The target was UPF0122 protein GXZ77_09330.

Target sequence: MPNDKLLKTLLYDFYGDLLTDKQRAYYSLRHNEDLSLAEIAEQAGISRQGVHDILTRAENTLIQTEDKTGLIRRFTQLQKDIDAALEIVAKLEEAVADEPAAQLIRELEDILGRMKG

Starting minibinder sequence: PTNAEQLAAIRADPEKRRKYKSDIKSILAKIKAVMESGIDGEEADARFEALVEELLVGLPEFWPYMMLRARVALEEAQ

Predicted structure:
Amino acid sequence: MPNDKLLKTLLYDFYGDLLTDKQRAYYSLRHNEDLSLAEIAEQAGISRQGVHDILTRAENTLIQTEDKTGLIRRFTQLQKDIDAALEIVAKLEEAVADEPAAQLIRELEDILGRMKG
Amino acid sequence: PTNAEQLAAIRADPEKRRKYKSDIKSILAKIKAVMESGIDGEEADARFEALVEELLVGLPEFWPYMMLRARVALEEAQ
Repeated sequence: MPNDKLLKTLLYDFYGDLLTDKQRAYYSLRHNEDLSLAEIAEQAGISRQGVHDILTRAENTLIQTEDKTGLIRRFTQLQKDIDAALEIVAKLEEAVADEPAAQLIRELEDILGRMKG
Repeated sequence: PTNAEQLAAIRADPEKRRKYKSDIKSILAKIKAVMESGIDGEEADARFEALVEELLVGLPEFWPYMMLRARVALEEAQ
């Protein structure tokens, strides 16, 4: 599973369109631009508690959506599997001197790189 | 290049991007509606599964687009 900051960014990237414009703006300021609650409150002209309440509702919506859809879990598992395959490719590159086989290994590495993103 | 610059370069067709964005938003709104409906259990699970399939299969550029954005976020976290 991704760390907490990465997870918050992925939740926004996958599900941010579910949020109201206000929720989206505050969530992005907090988790993508790393503003504190006080900084967001000052910028938005509302109380820190008001910012906290908006962020809590936004975060709960995003987390509940991931619980039901599993899209981020699917993405992270795919990345782990590709990374594991690339480690195997790296070992094959060290073990193989034959040029036709080495070329196939480079082609497989290229394909895995494109799949990773 | 920044995340925003990379996404812009990949999605250079503004009309296609607007259509996919609208289609994605529509499916997510349906997911939110099920979450808000009070439907639970196996019926809710079936509805979520159908909507996820619509998102992944019905919008062929959705998954590559999300993988690129999420990969950039992953690289920034490292």

None of these binders was made or assayed; all structures and binding effects are computed predictions.

The first step, Phe48→Asp/Met67→Leu in the binder, was predicted to bind worse than the starting design. Originally, Phe48 in helix 3 rested against target Lys68, and Met67 in helix 4 against target Phe75 and Leu78. The variant could not be placed reliably, so its contacts were unknown. Disturbed nonpolar packing at either site may have been responsible, and the starting design remained the baseline.

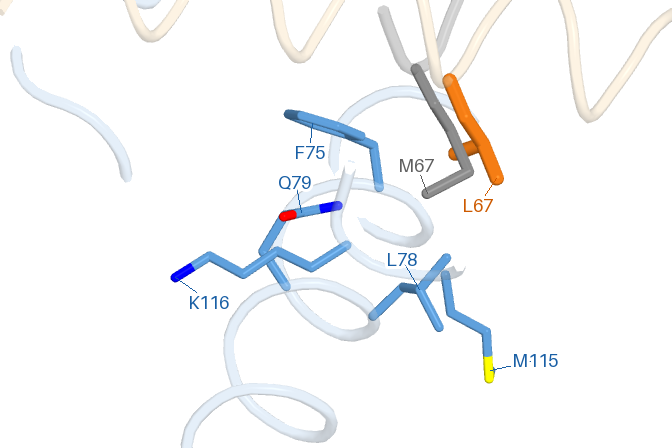
Met67→Leu near target Phe75, Leu78 and Gln79, with the old side chain gray, the new one orange and target residues blue. These views use one predicted model apiece and draw its polar contacts as dashes; a bond that most other predictions lack is treated as absent in the text.

Lys21→Glu/Ala73→Thr was predicted to bind better and became the baseline. In helix 2, Lys21 had formed a salt bridge with target Asp17, whereas Glu21 found no lasting partner. In helix 4, Ala73 had only grazed the target, but Thr73 lay against target Thr9 and Leu10 and hydrogen-bonded to Asp13. Binder Ala70 also reached target Phe14. The added contacts may have outweighed the lost salt bridge, although the two mutations were not separated.

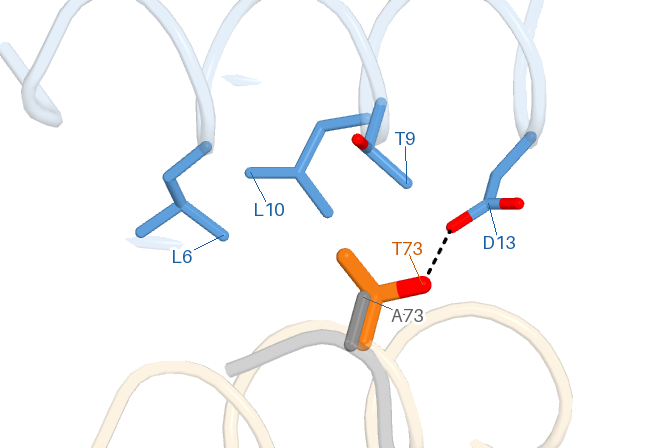
Ala73→Thr beside target Leu6, Thr9, Leu10 and Asp13.

With Leu56→Met in helix 3, the design was again predicted to bind better, and the mutation was carried forward. Leu56 had leaned on target Leu71, while the longer, more flexible methionine only brushed target Leu71 and Arg74. These contacts did not explain the improvement.

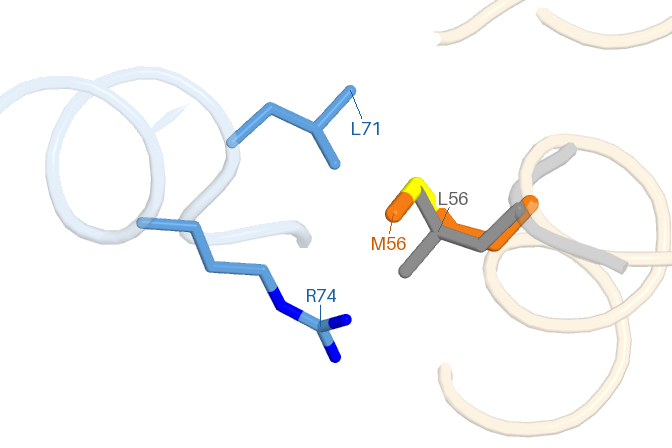
Leu56→Met with target Leu71 and Arg74.

The next step, Arg69→Tyr in helix 4, was predicted to bind worse and was dropped. Arg69 had both lain against target Asp13 and donated a hydrogen bond to its backbone; tyrosine kept only the packing. Elsewhere, binder Ala77 met target Leu6, and binder Arg71 approached the similarly charged target Lys116. A flexible, positive hydrogen-bond donor probably suited this acidic spot better than a neutral ring.

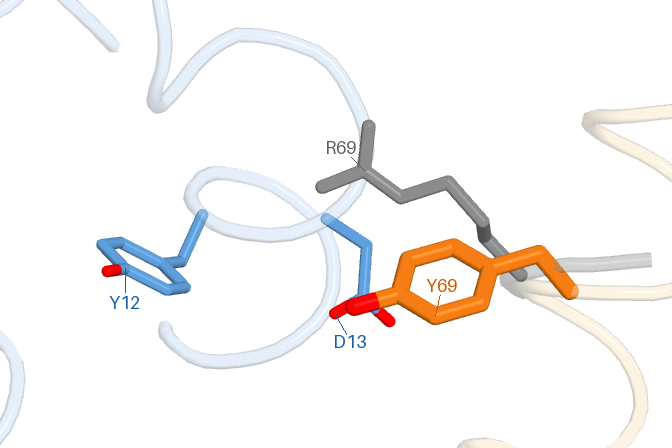
Arg69→Tyr next to target Tyr12 and Asp13.

Leu28→Ile in helix 2 left predicted binding about the same, and the baseline stood. Isoleucine preserved the leucine's contacts with target Tyr15 and Leu18 and added Asp17. Binder Leu55 gained contact with target Leu71, but binder Lys25 and Phe62 lost packing, and Lys32 lost its hydrogen bond to the backbone of target Leu18. Gains and losses may have cancelled.

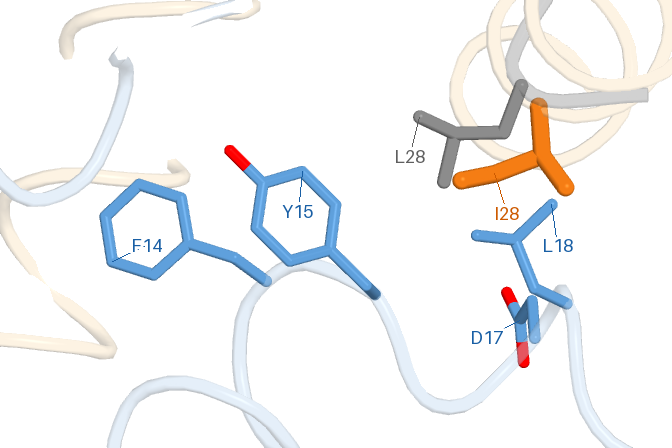
Leu28→Ile among target Phe14, Tyr15, Asp17 and Leu18.

At the same position, Leu28→Phe was also predicted to bind about as well as the baseline and was not kept. The ring covered target Tyr15 and Leu18, as leucine had. This patch therefore seemed to accept hydrophobic side chains of several shapes without rewarding extra bulk.

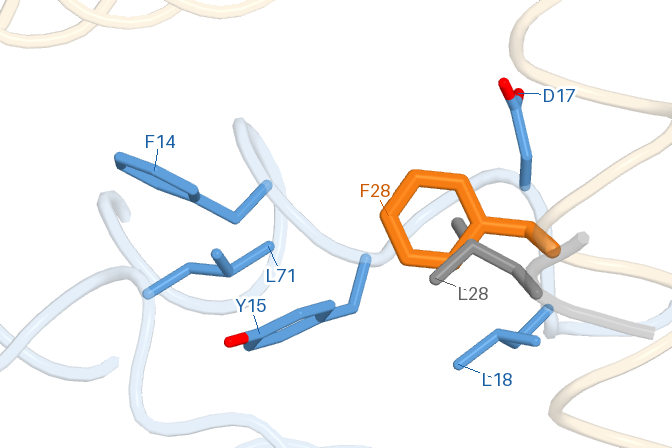
Leu28→Phe with target Phe14, Tyr15, Leu18 and Leu71.

The Phe48→Asp/Arg71→Trp variant was predicted to bind far worse and was discarded. Asp48 replaced aromatic packing against target Lys68 with a salt bridge. Trp71, in helix 4, retained the arginine's contacts with target Phe75, Lys116 and Gly117 and added Gln79 and Met115. The new contacts did not account for the decline. An exposed salt bridge may have been a poor substitute for a ring covering the lysine's hydrocarbon chain, but losing the arginine could also have mattered.

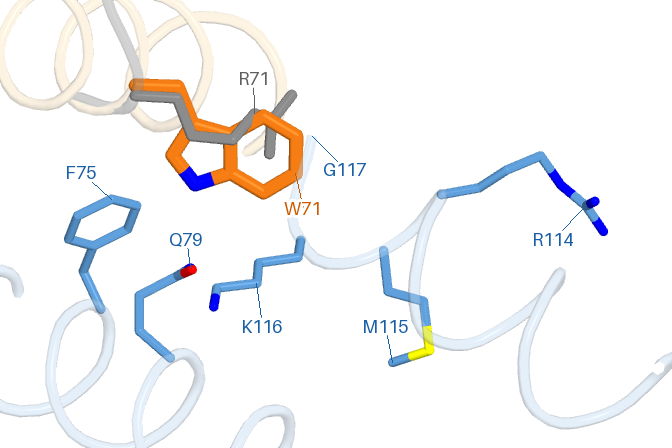
Arg71→Trp near target Phe75, Gln79, Met115, Lys116 and Gly117.

Glu75→Gln in helix 4 made no appreciable difference to predicted binding and was not adopted. Both side chains merely skimmed Gly117, the target's last residue, although binder Leu74 picked up a contact with target Gln79. The negative charge at this peripheral position appeared to matter little.

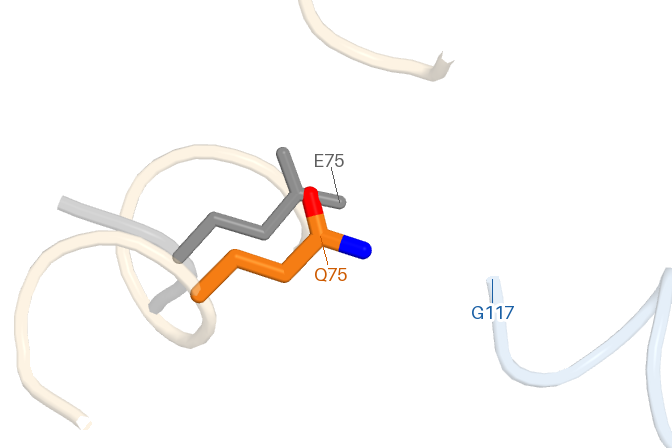
Glu75→Gln beside target Gly117.

Leu51→Ile/Phe62→Ala/Thr73→Ala was predicted to bind far better, and all three mutations entered the baseline. Position 51, in helix 3, had no persistent target contact before or after. In helix 4, Ala62 gave up the phenylalanine's contact with target Leu71, while Ala73 lost the threonine's hydrogen bond and its packing on target Thr9 and Leu10, simply resting against Asp13.

Elsewhere, binder Val52 gained target Leu71 and Arg74, and binder Leu55 also reached Leu71, while helix 2 lost some contacts. Removing the ring or altering the binder's internal packing may have let helix 3 settle against the target, but no single mutation could be credited. The threonine's hydrogen bond was evidently dispensable in this setting.

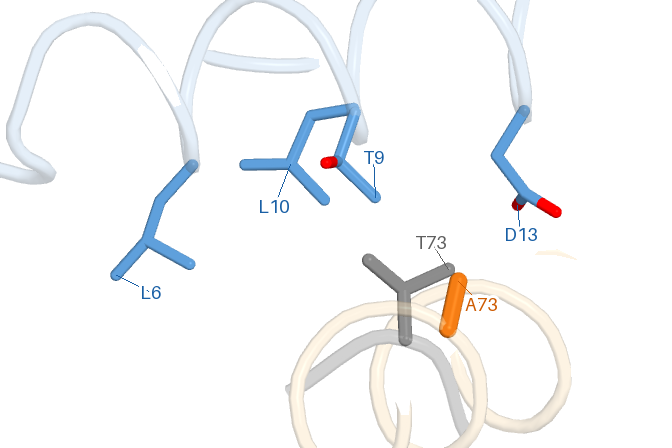
Thr73→Ala with target Leu6, Thr9, Leu10 and Asp13.

The reversion Met56→Leu was predicted to bind much like this new baseline, so methionine stayed. Either residue lay against target Arg74, which exchanged a contact with binder Val52 for one with binder Trp63. The earlier advantage of methionine thus seemed to depend on the surrounding sequence.

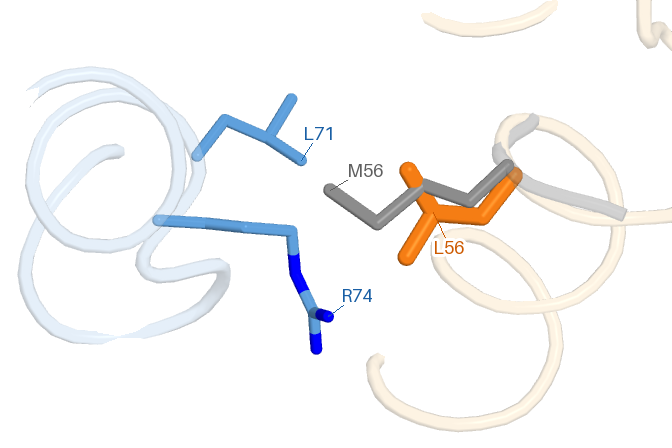
Met56→Leu near target Leu71 and Arg74.

Combining Pro1→Thr/Ala70→Asp/Arg71→Ser gave a design predicted to bind far worse, and it was set aside. Position 1 held no stable contact in either form. Ala70 had nestled against target Phe14 and Phe75, with a backbone hydrogen bond to Asp13, and Asp70 kept none of this. Arg71 had contacted target Phe75, Gln79 and Lys116, hydrogen-bonding to the lysine's backbone, whereas Ser71 only grazed target Thr9 as the binder shifted position. A carboxylate facing aromatic rings and the loss of the long arginine were both plausible causes.

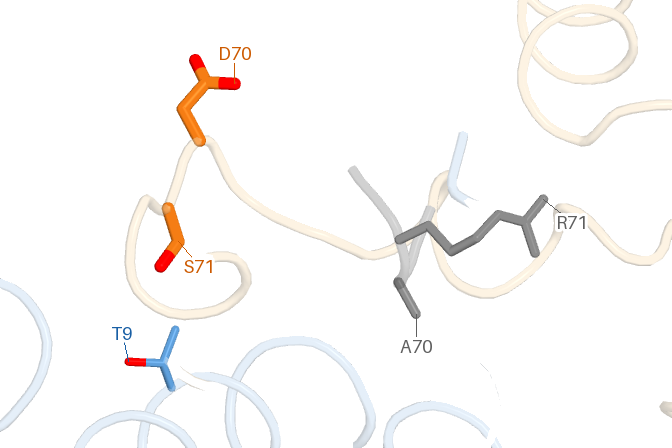
Arg71→Ser and Ala70→Asp with target Thr9, the old binder superimposed on the new pose.

For Pro1→Met/Met56→Leu/Val57→Thr, predicted binding was essentially unchanged, and the baseline was retained. Positions 1 and 57 had no regular partner on the target before or after, and Leu56 took over the methionine's contact with target Arg74. The contacts changed just as with Met56→Leu alone, suggesting that the other two mutations contributed little.

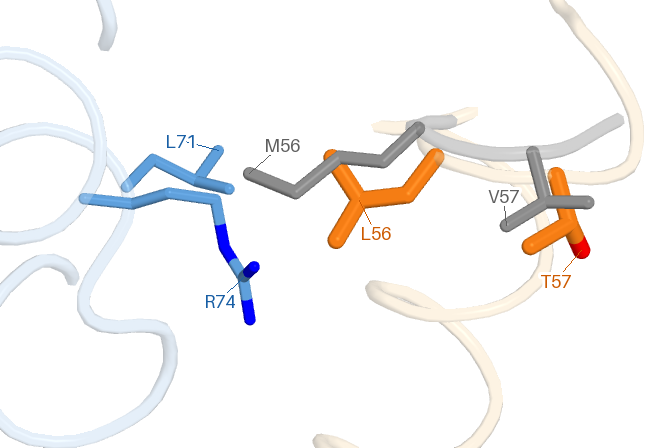
Met56→Leu and Val57→Thr with target Leu71 and Arg74.

Phe48→Trp/Trp63→Ile was predicted to bind worse and was not carried forward. Trp48 maintained the packing against target Lys68. In helix 4, however, Trp63 had spanned target Phe14 and Leu71, and the smaller isoleucine reached only Leu71. Contacts also rearranged along helices 2 and 3, with binder Ile31 and Val52 both leaving target Thr69. Losing the broad indole across this hydrophobic surface was a plausible cause, though it was not examined alone.

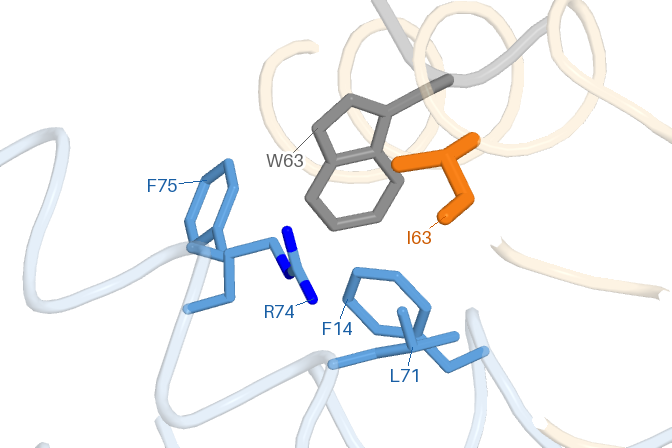
Trp63→Ile among target Phe14, Leu71, Arg74 and Phe75.

The next variant, Phe48→Asp/Met67→Arg/Ala70→Lys, was predicted to bind far worse than the baseline and was rejected. Asp48 no longer held target Lys68, and Arg67 lost the methionine's contacts with target Phe75 and Leu78. As the binder moved, Lys70 lay against target Tyr12 and Asp13 instead of Phe14 and Phe75. Placing charges at three nonpolar contact sites probably made the former arrangement unfavorable, although their shares could not be separated.

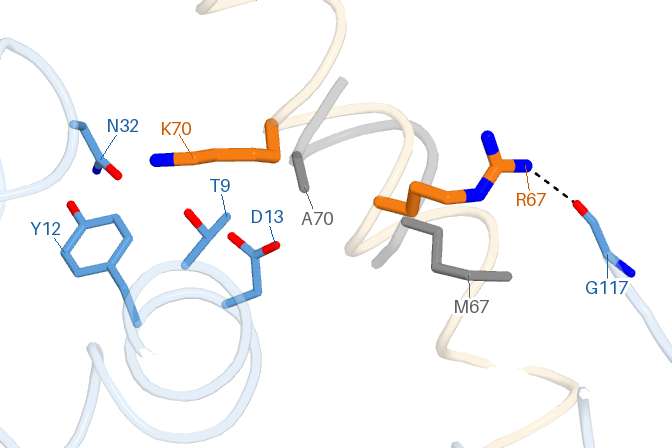
Ala70→Lys and Met67→Arg with target Thr9, Tyr12 and Asp13, the old binder superimposed on the new pose.

With Asn3→Asp/Phe48→Trp/Leu74→Val, the binder was predicted to bind about equally well, leaving the baseline in place. Asp3, in helix 1, loosened the asparagine's contact with target Gly117. Trp48 reached target Thr69 as well as Lys68, and the shorter Val74 kept target Leu6 and Leu10 but lost Phe75. The tolerance of Trp48 here pointed toward Trp63→Ile as the likelier liability in the earlier step that paired them.

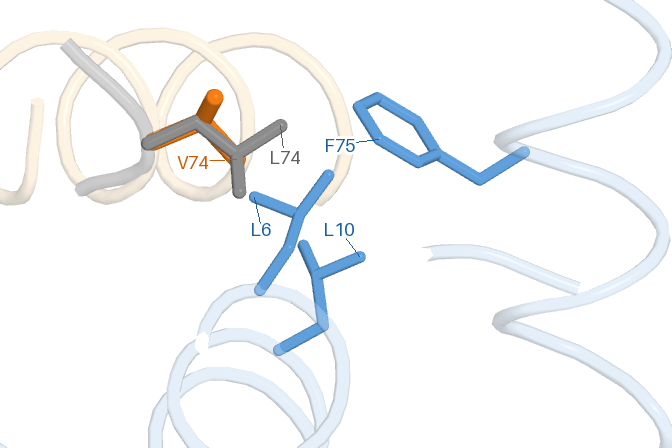
Leu74→Val beside target Leu6, Leu10 and Phe75.

The Phe48→Tyr/Leu55→Lys/Leu74→Met step was predicted to bind far worse, so the baseline held. Tyr48 still met target Lys68, and Met74 preserved contacts with target Leu6, Leu10 and Phe75. Lys55, by contrast, lost the leucine's contact with target Leu71. Binder Val52 also left target Arg74, and binder Glu21 came near the likewise negative target Asp17. A charge in the hydrophobic face of helix 3 was the most likely cause, since the other mutations conserved their contacts.

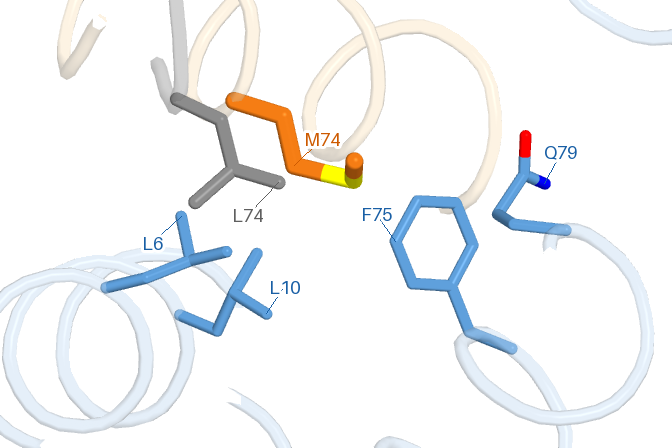
Leu74→Met near target Leu6, Leu10, Phe75 and Gln79.

Asn3→Met/Leu55→Gly/Ala70→Glu was likewise predicted to bind far worse and was not kept. In the baseline, Asn3 had touched target Gly117, Leu55 target Leu71, and Ala70 target Phe14 and Phe75. No dependable arrangement emerged for the variant, so any explanation rested on chemistry. Glycine may have removed packing and destabilized helix 3, while glutamate would have brought bulk and negative charge to an aromatic site near target Asp13.

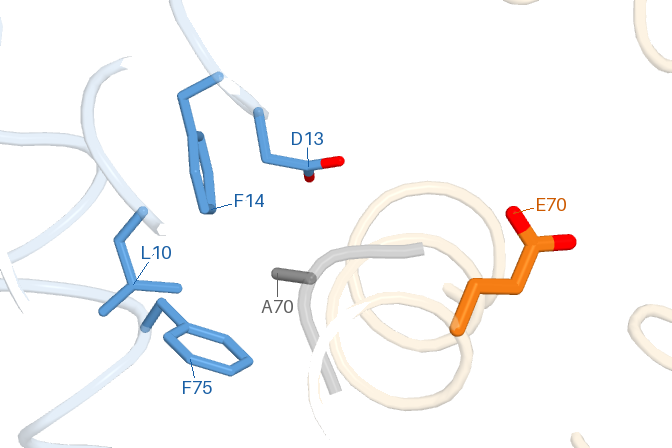
Ala70→Glu with target Leu10, Asp13, Phe14 and Phe75, the variant superimposed on the earlier design's pose.

The best design overall carried Lys21→Glu/Leu51→Ile/Leu56→Met/Phe62→Ala relative to the start, position 73 having returned to alanine. It was predicted to bind far better than the starting design, with a confidently modelled interface.

Final sequence: PTNAEQLAAIRADPEKRRKYESDIKSILAKIKAVMESGIDGEEADARFEAIVEELMVGLPEAWPYMMLRARVALEEAQ

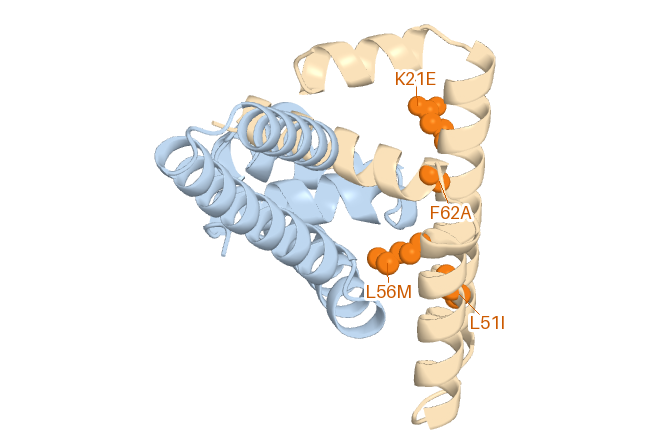
The final complex, with the target pale blue, the binder pale orange and side chains that differ from the start as orange spheres.

The predictions favored a largely hydrophobic binder face covering target Phe14, Leu71 and Phe75. On binder helix 4, this meant a broad aromatic at 63, methionines at 66 and 67, a small alanine at 70 and an aliphatic residue at 74, flanked by Arg69 at target Asp13 and Arg71 at the backbone of target Lys116. Helix 3 supplied an aromatic at 48 against target Lys68 and nonpolar residues at 52, 55 and 56 around target Leu71 and Arg74. Helix 2 completed the face with Ile31, Lys32, Met35 and a hydrophobic residue at 28, whose shape mattered little. The predictions disfavored tyrosine at binder position 69 and, on the evidence of combined mutations only, smaller side chains at 63 or 71, glycine at 55, and above all charged residues at 48, 55, 67 or 70.